An aspartate in a loop just ahead of a strand marked the modelled binding site on a putative redox protein from Betaproteobacteria. The starting nanobody reached it from both CDR2 and CDR3. All structures and binding effects here were computed, and experiments might find otherwise.

Target sequence: MSLTVSWSAANDDTPCLIQDGDLSWTSDIGRESGGSGDFPDPHQLLDSALGACTALTLQLYAKRKAIPLEAIQITITHQEEPGLYQLRRGIHLAGNLTEEQRADLLRIANKCPIHKVLSGQIALTTELA

Starting nanobody: QVQLVESGGGLVQAGGSLRLSCAASGRTSDISSVGWFRQAPGKERESVAAIYLISGDTHYADSVKGRFTISRDNSKNTVYLQMNSLKPEDTAVYYCAANDRRRPSRVSEGDYWGQGTQVTVSS

The predicted pose of the binder on its target:
Amino acid sequence: MSLTVSWSAANDDTPCLIQDGDLSWTSDIGRESGGSGDFPDPHQLLDSALGACTALTLQLYAKRKAIPLEAIQITITHQEEPGLYQLRRGIHLAGNLTEEQRADLLRIANKCPIHKVLSGQIALTTELA
Amino acid sequence: QVQLVESGGGLVQAGGSLRLSCAASGRTSDISSVGWFRQAPGKERESVAAIYLISGDTHYADSVKGRFTISRDNSKNTVYLQMNSLKPEDTAVYYCAANDRRRPSRVSEGDYWGQGTQVTVSS
């Protein structure tokens, strides 16, 4: 199982197609770097992975525990410095929730798989194929 | 903004071959993938084969694997379906469809559709 990202000079533009099996979507450079602004850039994709993982983890947990969670809104911001990518995650939870249930959901947000990936060590291997 | 025109259909005897063409025009840089679909009388339209135009990755229905080959000529904006070892059950109207890179999609979907070309396989 692999994800493919492709671009061709024949198209005479910058967007890249991302494929995972029979599903595809598009990324581009940001508008500030010359892109159209019509597609998410790589930082938006990275930040969105954390946000999506958080929301999906919370909704599934709440369903399993019968917590009356009605809606979730996650705000992700980032700040980048040499050697440091800072992510800030704001979580809004709607529903008739007790303070204990809110604290439990906050705890679980820190256990989502992408949180664990981003806070751990990442090993990258690069090769020409 | 993308137009598709199929050609190459016709009558062929079982065991024979046909090559279908799908010519794209308009904003063709917006096309992420092209697929061939078919619909036999009284049946639901089904996906047959698909190709991602940049990567060249292909997908096939089980019923046509090993017999049909999808290919592309991106410089001319044309996608082909080579159909070999044709059977009477391959008889259908064949459609090409393209997906637009500006929204997420699966190759079994289509944003733009051609008018279709008839393929008839006689026994």

Numbering runs sequentially along each chain. Each step edited the nanobody template, meaning the best design so far.

## Step 1

Ser55Gly and Ser105Arg replaced a hydrogen-bond partner of target Gln19 and a residue paired backbone to backbone with target Ser24. They were predicted to impair binding severely. No reliable pose emerged, possibly in part because glycine has no hydroxyl to offer Gln19.

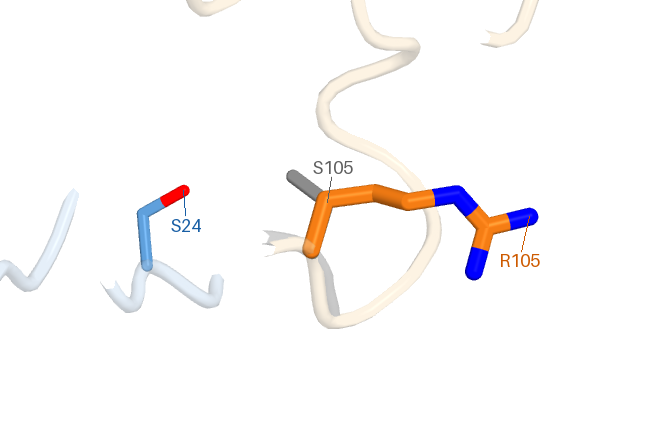
Ser105Arg beside target Ser24, with the old side chain gray, the new one orange and target residues blue. These views use one predicted model apiece and draw its polar contacts as dashes; some don't hold up in repeat predictions, and the text doesn't count them.

## Step 2

Arg102His changed a CDR3 residue lying against target Phe39, and Val107Thr one that touched target Asp22 and bonded to its backbone. The pair was predicted to improve binding and became the template. His102 met both Asp38 and Phe39, Thr107 kept valine's contacts, and nanobody Arg101 also reached Phe39. Fuller coverage of that loop may explain the gain, though neither edit was isolated.

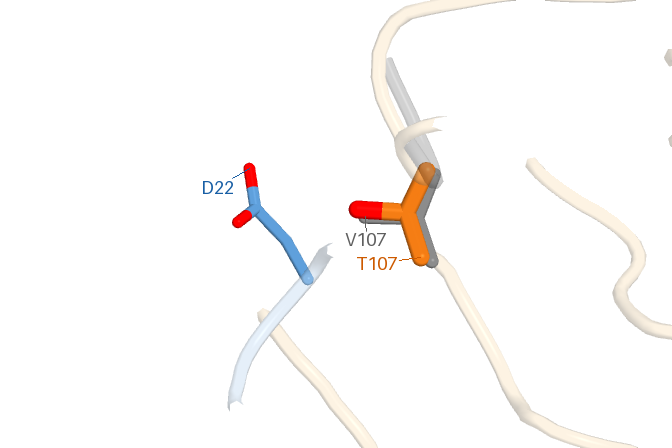
Val107Thr beside target Asp22.

## Step 3

Pro104Ile removed a proline resting on target Trp25, while Arg106Gly removed an arginine that touched target Leu23 and formed a salt bridge with Asp22. Predicted binding was greatly impaired, and the pose became uncertain. Besides removing the charge pair, the edits probably loosened CDR3.

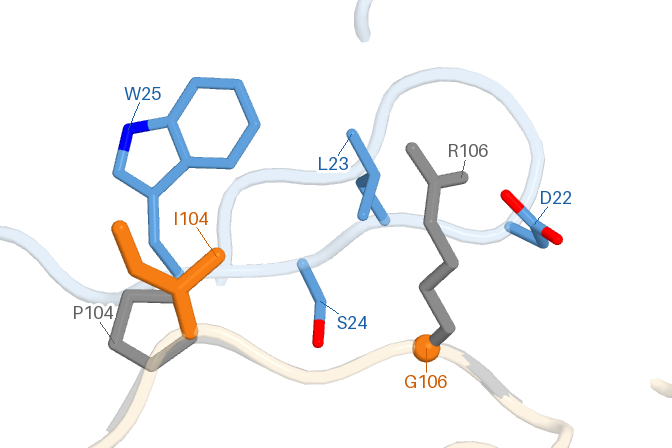
Arg106Gly and Pro104Ile near target Asp22, Leu23 and Trp25.

## Step 4

Tyr52Ala removed a ring that covered target Leu17, Gln19, Asp22 and Ser24, along with hydrogen bonds to the backbone of Gly21, Asp22 and Leu23. Asp57His replaced another partner of Gln19. A large impairment of binding was predicted, with no dependable pose. Alanine probably left much of that surface uncovered.

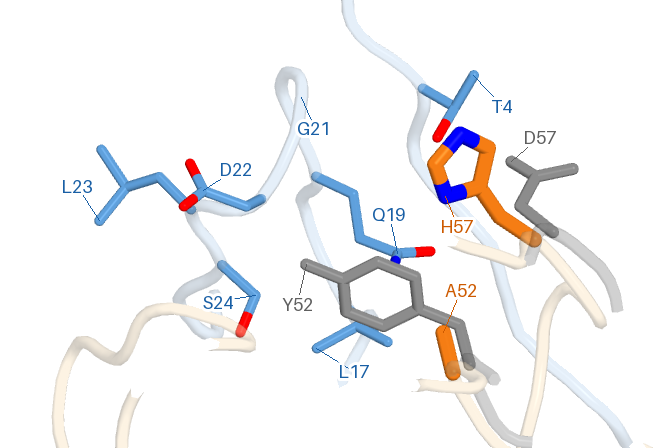
Tyr52Ala and Asp57His near target Leu17, Gln19 and Asp22.

## Step 5

Ile54Phe enlarged the residue contacting target Ser6, Trp7 and Ser8, and Ser105Gly altered the backbone partner of target Ser24. Together they were predicted to impair binding sharply. The complex could not be placed reliably, perhaps because the ring crowded the target or glycine relaxed the pairing.

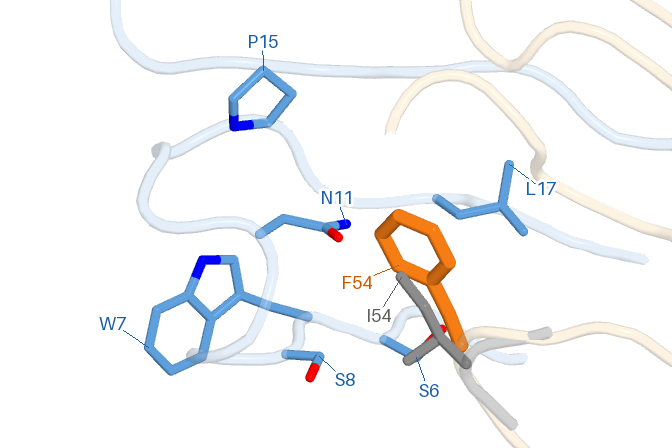
Ile54Phe near target Ser6, Trp7 and Ser8.

## Step 6

Asn99Ser changed a residue without steady target contact, and His102Arg reverted the one touching target Asp38 and Phe39. Modelled binding was heavily impaired. Arg102 kept only Phe39, which nanobody Arg101 lost, although Ser105 gained a hydrogen bond to target Ser24. This fitted a preference for histidine, but Asn99 may also have supported the loop.

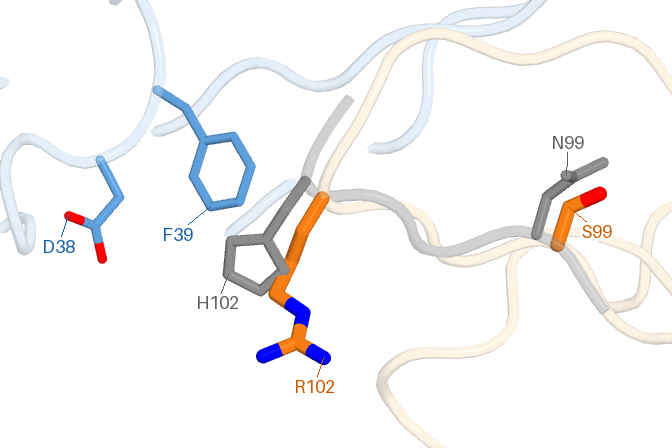
His102Arg and Asn99Ser, with target Asp38 and Phe39.

## Step 7

Ser55His and Arg106Trp put rings in place of the partners of target Gln19 and Asp22. The prediction was a severe impairment of binding, without a credible pose. Tryptophan could not replace the salt bridge, and histidine may have been too bulky.

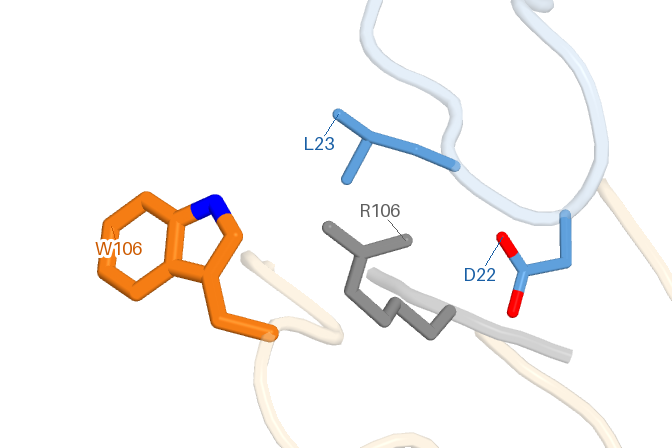
Arg106Trp laid onto the template's pose near target Asp22 and Leu23.

## Step 8

Ser32Ile enlarged a CDR1 residue touching target Leu17, and Ser55Thr added a methyl to a partner of target Gln19. These edits were predicted to impair binding. Both contacts survived, but nanobody Ser29 lost target Asn11, and Tyr52 lost its bonds to target Gly21 and Leu23. The branched side chains may have displaced their neighbours.

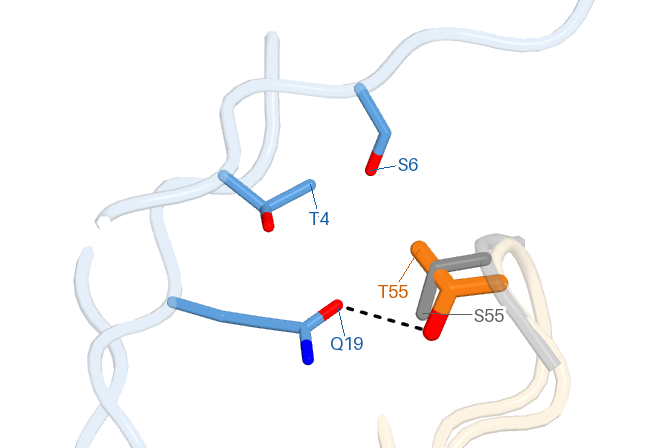
Ser55Thr near target Thr4, Ser6 and Gln19.

## Step 9

Tyr52Asn shrank the residue over target Leu17 and Gln19, and Arg106Tyr neutralised the one paired with target Asp22. Binding was predicted to be greatly impaired, and no pose was convincing. Both newcomers could form hydrogen bonds, but these apparently could not replace the lost ring and charge.

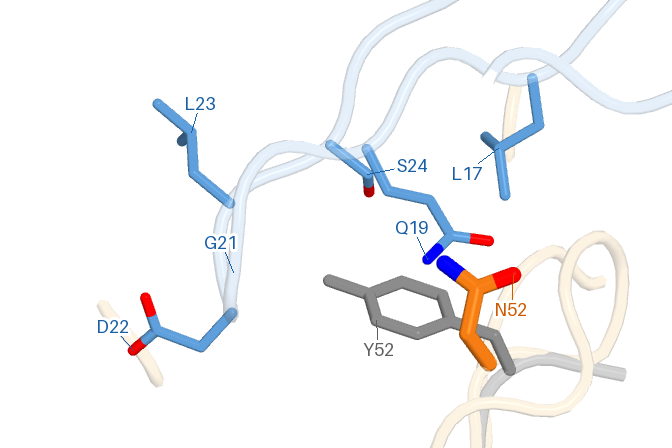
Tyr52Asn laid onto the template's pose near target Leu17, Gln19 and Asp22.

## Step 10

Arg101Tyr replaced an arginine that formed a salt bridge with target Asp13, lay against Pro15 and Phe39, and bonded through its backbone to Thr26. Thr107Ser trimmed a contact with target Asp22. The combination was predicted to impair binding badly. The pose was unresolved, plausibly because Asp13 lost its counter-charge.

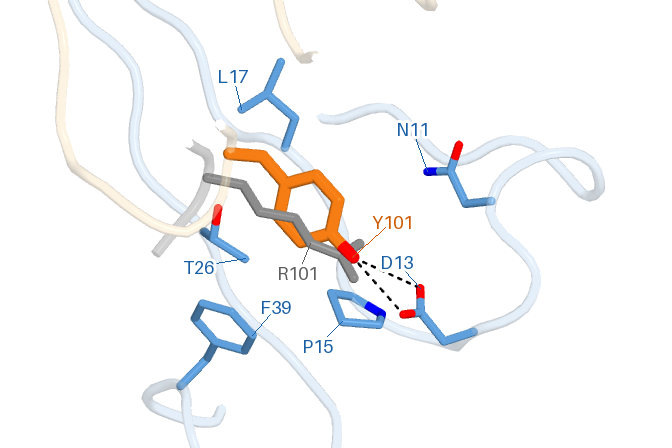
Arg101Tyr near target Asp13, Pro15, Thr26 and Phe39.

## Step 11

Ile54Leu reshaped the contact with target Ser6, Trp7 and Ser8, while Arg106Met replaced the partner of target Asp22. A steep impairment of binding was predicted, with no trustworthy pose. Methionine offered length without charge, and leucine's different branching may have fitted poorly.

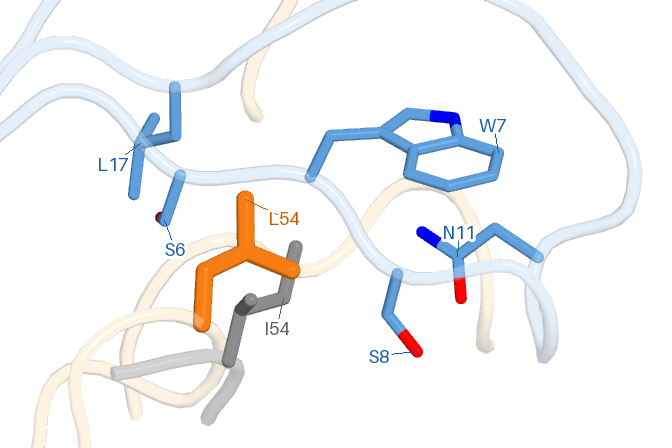
Ile54Leu laid onto the template's pose near target Ser6, Trp7 and Ser8.

## Step 12

Arg103Ile changed a residue that only grazed target Ser24, and Ser105Arg changed that serine's backbone partner. They were predicted to impair binding considerably. Both contacts persisted, but nanobody Arg101 lost target Pro15 and Phe39. CDR3 may have shifted, though the contacts hardly explained so large an effect.

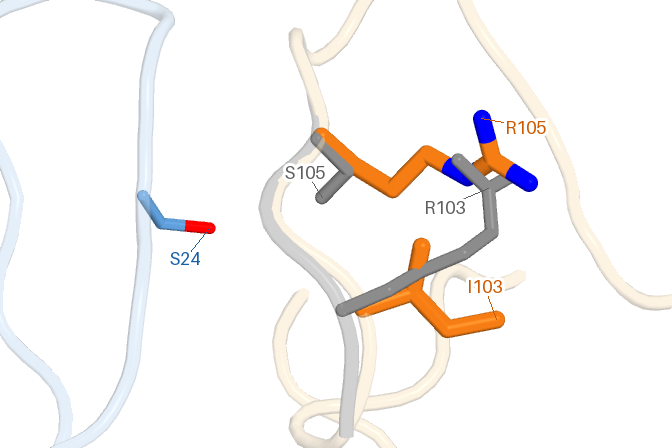
Ser105Arg and Arg103Ile beside target Ser24.

## Step 13

Ile54Val shortened the side chain against target Ser6, Trp7 and Ser8, and Arg101Leu replaced the partner of target Asp13. Predicted binding was severely impaired, leaving the pose in doubt. Like tyrosine, leucine could not make the salt bridge, and valine may have packed less fully.

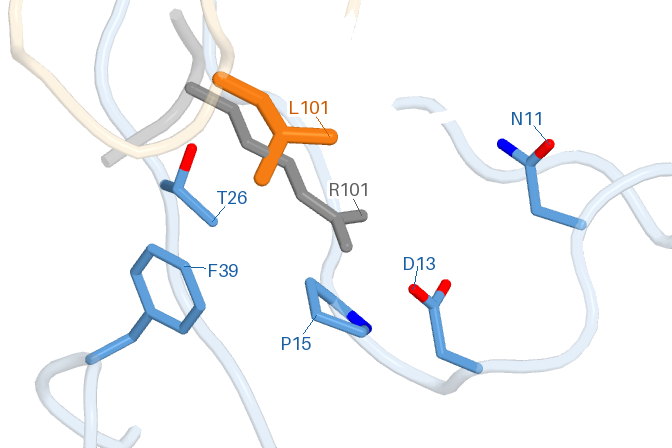
Arg101Leu near target Asp13, Pro15 and Phe39.

## Step 14

Ser29Asn lengthened a CDR1 residue touching target Asn11, and Tyr52Phe removed the hydroxyl from the ring over target Leu17, Gln19, Asp22 and Ser24. This pair was predicted to improve binding and became the template. Asn29 added a hydrogen bond to the Asn11 backbone. Phe52 kept the packing without tyrosine's hydrogen bonds, and nanobody Ile54 lost target Ser8. The ring thus seemed to matter more than the hydroxyl, although either edit could have supplied the gain.

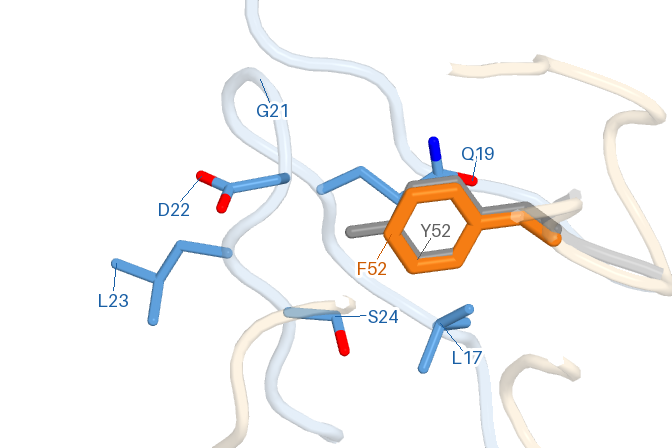
Tyr52Phe near target Leu17, Gln19, Asp22 and Ser24.

## Step 15

Ile54Thr made the contact with target Ser6 and Trp7 more polar, and Ser105Leu enlarged the partner of target Ser24. They were predicted to impair binding greatly, and gave no reliable pose. Reduced nonpolar packing or a disturbed backbone pairing may have been responsible.

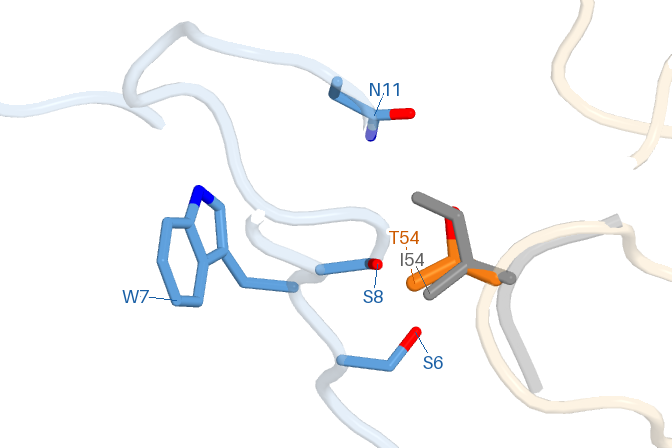
Ile54Thr near target Ser6 and Trp7.

## Step 16

Phe52Ile removed the ring spanning target Leu17, Gln19, Asp22 and Ser24, while Ile54Thr changed the neighbour of target Ser6 and Trp7. Modelled binding was strongly impaired. Ile52 touched only Gln19, and nanobody His59 lost target Gly21 and Asp22. New hydrogen bonds from Thr54 to Ser6 and from Ser105 to Ser24 apparently could not offset the lost packing.

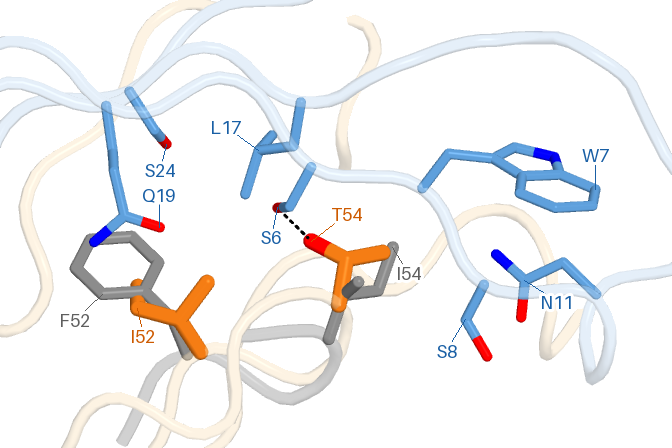
Ile54Thr and Phe52Ile near target Ser6, Trp7, Leu17 and Gln19.

## Step 17

Ser105Tyr and Arg106Val replaced the adjacent partners of target Ser24 and Asp22. Binding was predicted to be severely impaired, with no settled pose. The missing salt bridge was again a plausible cause, as was tyrosine's bulk.

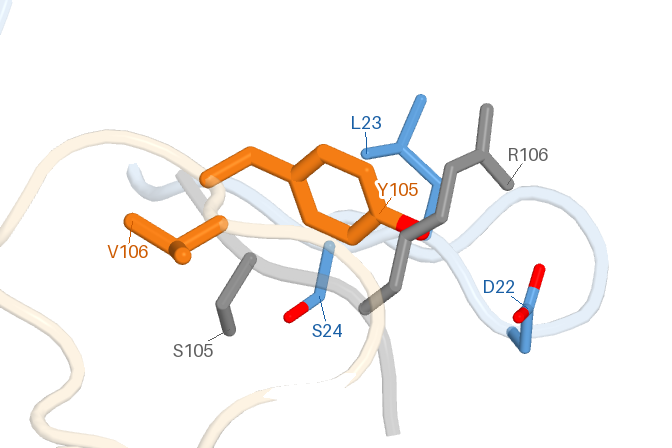
Ser105Tyr and Arg106Val laid onto the template's pose near target Asp22, Leu23 and Ser24.

## The final design

The best design came from step 14 and carried Ser29Asn, Tyr52Phe, Arg102His and Val107Thr. Its predicted binding was far better than the starting nanobody's, with moderate confidence in the interface.

Final nanobody: QVQLVESGGGLVQAGGSLRLSCAASGRTNDISSVGWFRQAPGKERESVAAIFLISGDTHYADSVKGRFTISRDNSKNTVYLQMNSLKPEDTAVYYCAANDRHRPSRTSEGDYWGQGTQVTVSS

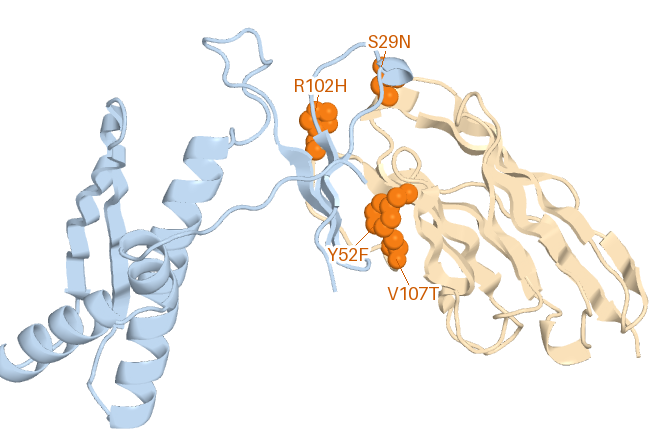
The final complex, with the target pale blue, the nanobody pale orange and changed side chains as orange spheres.

## What the target wants

Because edits came in pairs, preferences at single positions remain inferences. In CDR3, the predictions favored Arg101 and Arg106 opposite target Asp13 and Asp22, Pro104 on target Trp25, and His102 against target Asp38 and Phe39. Ser105 and Thr107 paired with the target backbone at Ser24 and Asp22.

In CDR2, they favored an aromatic ring at 52 over target Leu17 and Gln19, with the hydroxyl dispensable, and isoleucine at 54 against target Ser6 and Trp7. Small polar Ser55 and Asp57 suited target Gln19, while His59 covered target Gly21 and Asp22. In CDR1, Asn29 reached the backbone of target Asn11, and Ser32 touched target Leu17.

The predictions argued against neutralising Arg101 or Arg106, removing the ring at 52, replacing Ile54 or Ser105, and adding bulk at 32 or 55.